Biochemist: The target is a SigE family RNA polymerase sigma factor from Arsenicicoccus dermatophilus: MITDLATHEAADARAPGRPTGPPDFAAFYAEQSDGLVRLAYLLLGDAEAARDCAQDALTGVYGRWRRFGGYGQALAYTRASVVNRSRDQLRRRQTESRHAPTLQTDALRTAVGGDPSGQVAERSSLWPLLRRLPDRQREVLVLRYWLDLPEREIAETLGVRPGTVKASASRGLATLNRLVQQGESR

The starting design is a 66-residue minibinder: NEKLKIAWIELMLVFLMFYEILEFWVQETGNTESVKEELKRAVDKLDRYLDKFKRFEEEEKEEEEE

Backbone model:
Amino acid sequence: MITDLATHEAADARAPGRPTGPPDFAAFYAEQSDGLVRLAYLLLGDAEAARDCAQDALTGVYGRWRRFGGYGQALAYTRASVVNRSRDQLRRRQTESRHAPTLQTDALRTAVGGDPSGQVAERSSLWPLLRRLPDRQREVLVLRYWLDLPEREIAETLGVRPGTVKASASRGLATLNRLVQQGESR
Amino acid sequence: NEKLKIAWIELMLVFLMFYEILEFWVQETGNTESVKEELKRAVDKLDRYLDKFKRFEEEEKEEEEE
């Protein structure tokens, strides 16, 4: 299977003015890093963790850069890496929080390093809701509604079947509705 | 009406995601064109979900009037 990559590189030699080997990683980084940070932010609720997560994912993609058949494949891989890294980090936070107070608005601001303004965590309407979703529901909603990925691509990103994506989206929306109704009652 | 309720939740979610990301756009330095493109895509998305909500709202009104 290694010969397939070398064969594809030779076949691309005919495009004038474009690189024929691995895609230009510097251009990929410049074009995609901001969007990957934003994806990570929606999944993590913390700007510094999001920047670190996206950077780690991009570093991993660089190490595999020559193995991708194209720009789109590299982007899909990097998005999956961001999702997986974000899930692992949230699970580590849960383990650490068993030895500390439950995450509250104030605890979230102090524990995760809030926005320099100090108002983002208190005024955020989305992260308190997303944080309360199971991992898969949160991930499906962000991939579907922020990135506009079709169910098949979400399923590939998460390593699940498309039917599971559809069910998770439905449950995620129902959970959000319930949480919003509870907030209105308060 | 379940369709209308779901469309409302979708619109609210998209709006809240757009609002949460505004801080990154406000704090961006450097690539202004990339920020403009990202903002345009977010606004276009918000418009799509708003239009979906309005269509279901109109359908519900027509059913009640008939």

Where do they meet?

Structural biologist: Binder helix 1 lies along a largely hydrophobic target surface that includes L42, L126, Y145, W146 and L173. Helix 2 reaches the target's charged R38 and D148. These structures and binding effects, however plausible, are computed and not measured.

Biochemist: What does the binder mutation L16K do?

Structural biologist: L16, in helix 1, rests against target L126. The variant is predicted to bind worse. Lysine keeps that contact and reaches target L129, but binder M12 loses target V180. A charge probably sits poorly among these leucines.

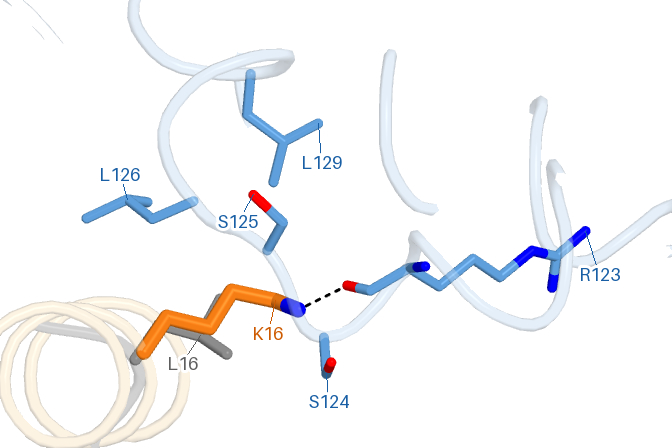
L16K near target L126 and L129, with the old side chain gray, the new one orange and target residues blue. Throughout, dashed lines are the polar contacts of just the one model drawn; the text goes by what most predictions agree on, which may be fewer bonds.

Biochemist: And E20K with Y49R?

Structural biologist: E20 hydrogen-bonds to target Y41, S124 and the S125 backbone, and touches L126. Y49, in helix 2, leans on target Y145. Together the mutations are expected to hurt. R49 retains Y145, while K20 touches only target W127. The lost hydrogen bonds may matter, though neither mutation is isolated.

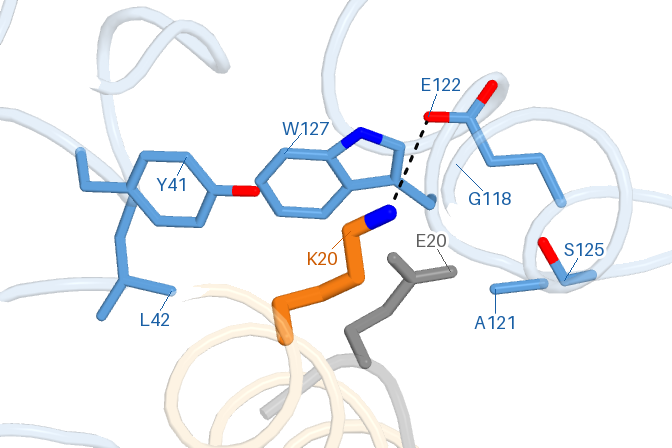
E20K with target Y41, S125 and W127.

Biochemist: What about I9V with W25E?

Structural biologist: Both are in helix 1, where I9 contacts target L173 and N177, and W25 contacts target W146. The pair is predicted to improve binding and becomes the current lead. V9 adds target L176, and E25 forms a salt bridge with target R38. Snugger packing or charge pairing could each be responsible.

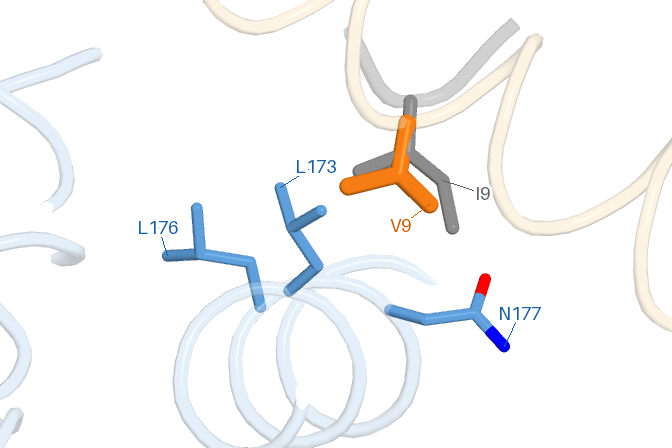
I9V with target L173, L176 and N177.

Biochemist: How does E37S compare with that lead?

Structural biologist: Binder E37, in helix 2, has no stable partner on the target. Predicted binding is essentially unchanged. Serine finds no partner either, so the lead stands.

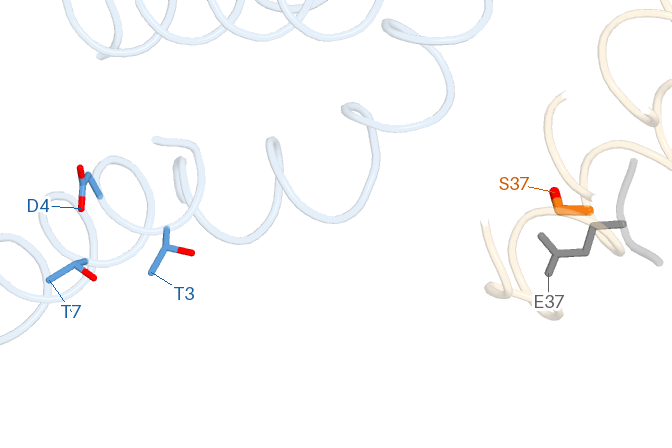
E37S with target T3, D4 and T7.

Biochemist: And E37D, which keeps the charge?

Structural biologist: It shortens the same unengaged glutamate and is expected to make little difference. Aspartate also makes no lasting contact, so this lead appears indifferent to both changes. E37 stays.

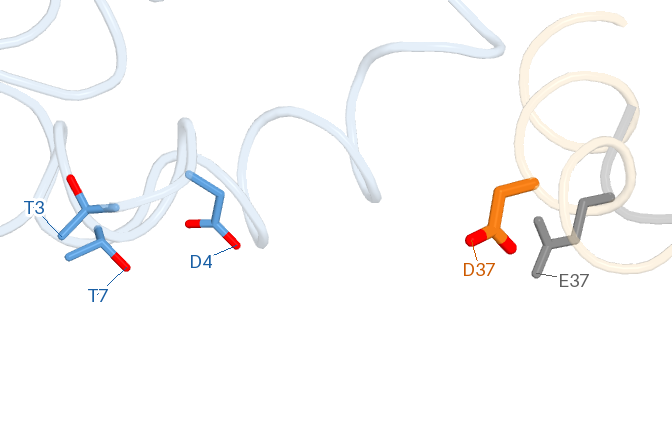
E37D with target T3, D4 and T7.

Biochemist: What happens with K5Q?

Structural biologist: K5, early in helix 1, has no persistent target contact. This variant is predicted to bind better and takes over as the current lead. Q5 hydrogen-bonds to target N177, and binder M17 gains target V142. Glutamine's amide can both donate and accept hydrogen bonds, which plausibly suits an asparagine partner.

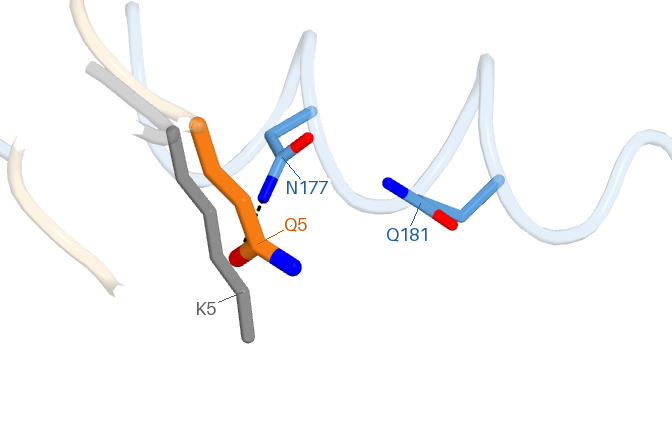
K5Q with target N177 and Q181.

Biochemist: And D51A?

Structural biologist: Binder D51, in helix 2, lies away from the target. Binding is predicted to stay about level, and the mutation is not kept. Alanine is equally out of reach, and although binder M17 loses target V142, that has no evident cost.

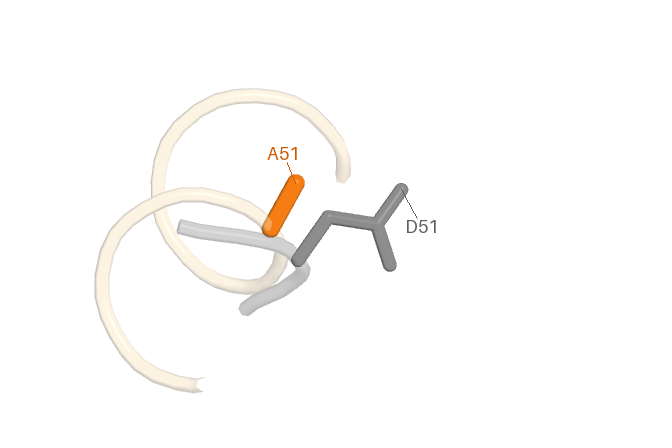
D51A, with no target residue close enough to draw.

Biochemist: What about Q5R with E20Q?

Structural biologist: Q5 has its hydrogen bond to target N177, and in the current lead E20 lies against target Y41, L42 and L126. The combination is predicted to impair binding. R5 touches N177 without the hydrogen bond, and Q20 loses L42. Either loss, or the removal of E20's charge, might explain it.

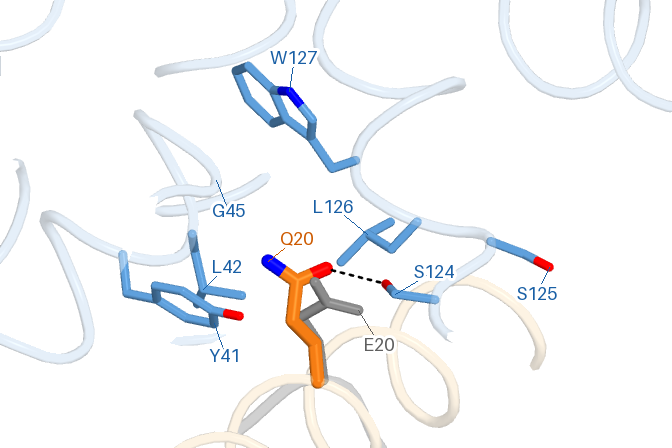
E20Q with target Y41, L42 and L126.

Biochemist: How does L16R fare?

Structural biologist: It replaces the leucine that meets target L126, and it is expected to hurt. Arginine still touches L126, so the contacts alone say little. Since lysine gives the same outcome, I infer that this spot prefers a nonpolar side chain to a positive one.

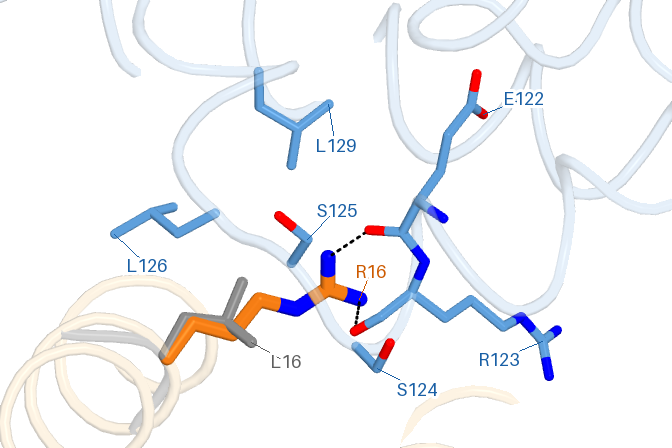
L16R with target R123, L126 and L129.

Biochemist: What about M17L, S34G and K45L together?

Structural biologist: M17 nestles among target L42, L126, V142, Y145 and W146. In helix 2, S34 hydrogen-bonds to target R38, while K45 bonds to the backbone of target Y145 and W146 and pairs with D148. The variant is predicted to bind better, making it the current lead.

L17 keeps all those neighbours except V142, G34 only grazes R38, and L45 rests on D148. Elsewhere, binder F18 and E38 gain target W146, and binder E37 forms a salt bridge with R38. Leucine may fit the hydrophobic pocket well, or helix 2 may settle more favorably, but no single mutation can take the credit.

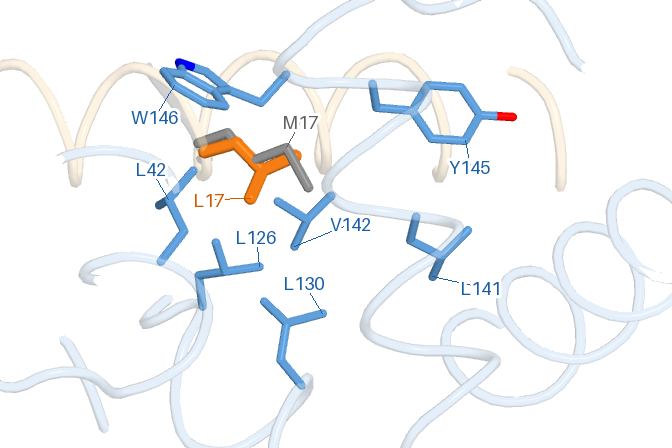
M17L with target L42, L126, Y145 and W146.

Biochemist: And Y19R with E28I?

Structural biologist: In helix 1, Y19 has no regular target contact. E28 touches target A47 and holds R51 through a salt bridge and a backbone hydrogen bond. No real change in binding is predicted, so the lead remains. I28 keeps only A47, and R19 lies against target R123, a like charge. Binder E20 regains target Y41 and L42, which may offset those drawbacks.

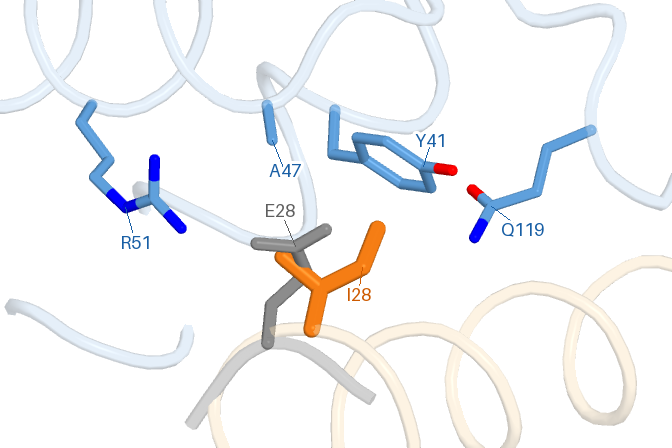
E28I with target Y41, A47 and R51.

Biochemist: Suppose Y19R and E28I come with E23K?

Structural biologist: Y19 and E28 start as before, and E23, also in helix 1, makes no steady target contact. This trio is predicted to impair binding. Neither R19 nor K23 engages the target, and I28 again keeps only A47. Binder E37 loses target R38, and binder E38 its hydrogen bond to W146. The comparison with the pair implicates E23K in this background, though its own contacts don't explain why.

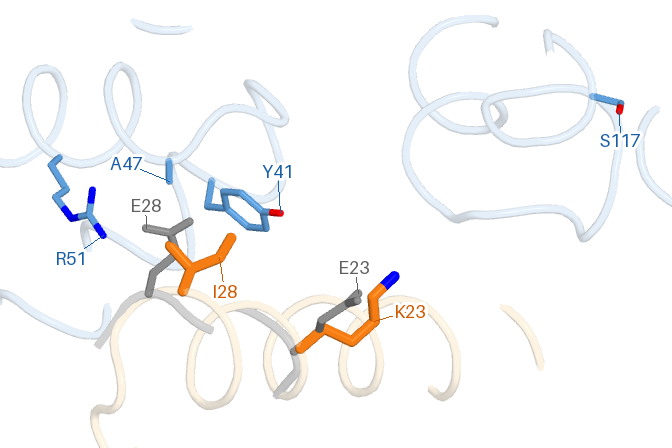
E28I and E23K with target Y41, A47 and R51.

Biochemist: What does F56A do?

Structural biologist: F56 sits far along helix 2, clear of the target. The mutation is expected neither to help nor to hurt, and is not carried forward. Alanine makes no contact either, consistent with a position outside the interface.

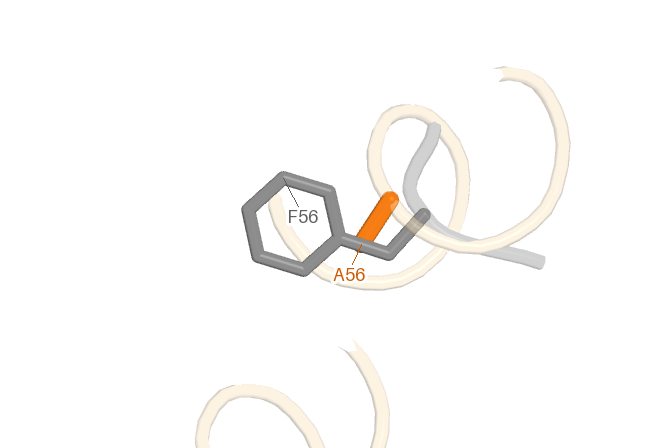
F56A, with no target residue near enough to show.

Biochemist: And Q5T with E20W?

Structural biologist: Q5 hydrogen-bonds to target N177, and E20 now touches just target L126. The variant is predicted to bind worse. W20 spreads across target L42, L126 and W127, but T5 scarcely reaches N177, and the bonds from binder E37 and E38 to target R38 and W146, respectively, disappear. Threonine may be too short or tryptophan too bulky.

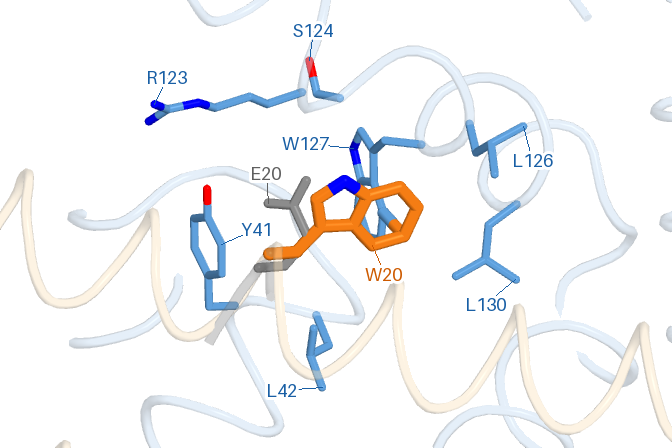
E20W with target L42, L126 and W127.

Biochemist: How about E28V with L45R?

Structural biologist: E28 engages target A47 and R51, and L45 lies on target D148. These mutations are expected to hurt. V28 loses R51. R45 hydrogen-bonds to the backbone of target Y145 and W146, yet binder F18 and E38 lose their respective packing and hydrogen bond with W146, and binder E37 loses target R38. Arginine may disturb that arrangement, but valine's share is unknown.

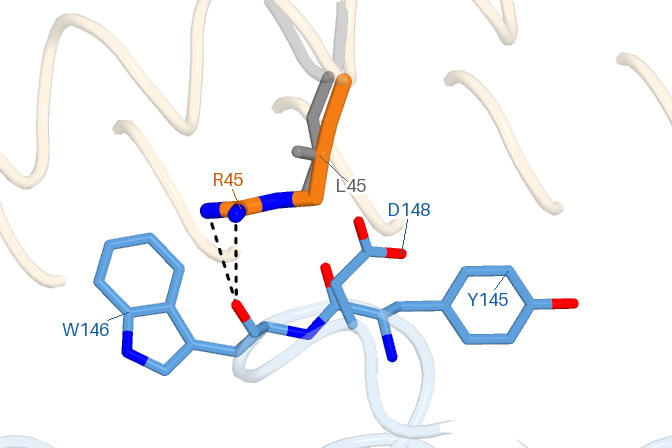
L45R with target Y145, W146 and D148.

Biochemist: Which design comes out best overall?

Structural biologist: The one carrying K5Q, I9V, M17L, W25E, S34G and K45L. It is predicted to bind far better than the start, with a confidently modelled interface: NEKLQIAWVELMLVFLLFYEILEFEVQETGNTEGVKEELKRAVDLLDRYLDKFKRFEEEEKEEEEE

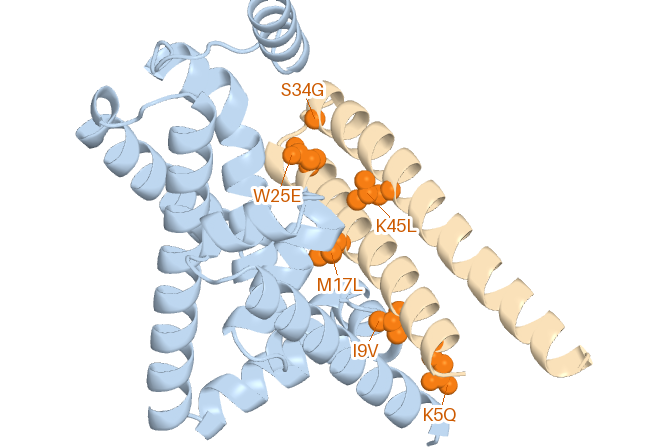
The final complex, with the target pale blue, the binder pale orange and side chains that differ from the start as orange spheres.

Biochemist: So what does this target want from a binder?

Structural biologist: The predictions favor a hydrophobic face on helix 1. Binder V9, L13, L16, L17, F18, I21 and F24 cover the target from L176 through Y145, W146 and L126 to Y41. Around that face they favor matched polar groups: glutamine at 5 for target N177, E10 for Y145, glutamates at 25, 37 and 38 around target R38, and R48 for D148. The best design also has glycine at 34 and leucine at 45. Among these features, only Q5 and L16 have the support of single mutations.

They disfavor positive charge at binder position 16, and probably at 23. Glutamate is the safer choice at 20, although every replacement there comes with a second mutation. Positions 51 and 56 tolerate alanine. Extra contacts at one position, as with W20 or R45, are no assurance of better predicted binding when others are lost across the interface.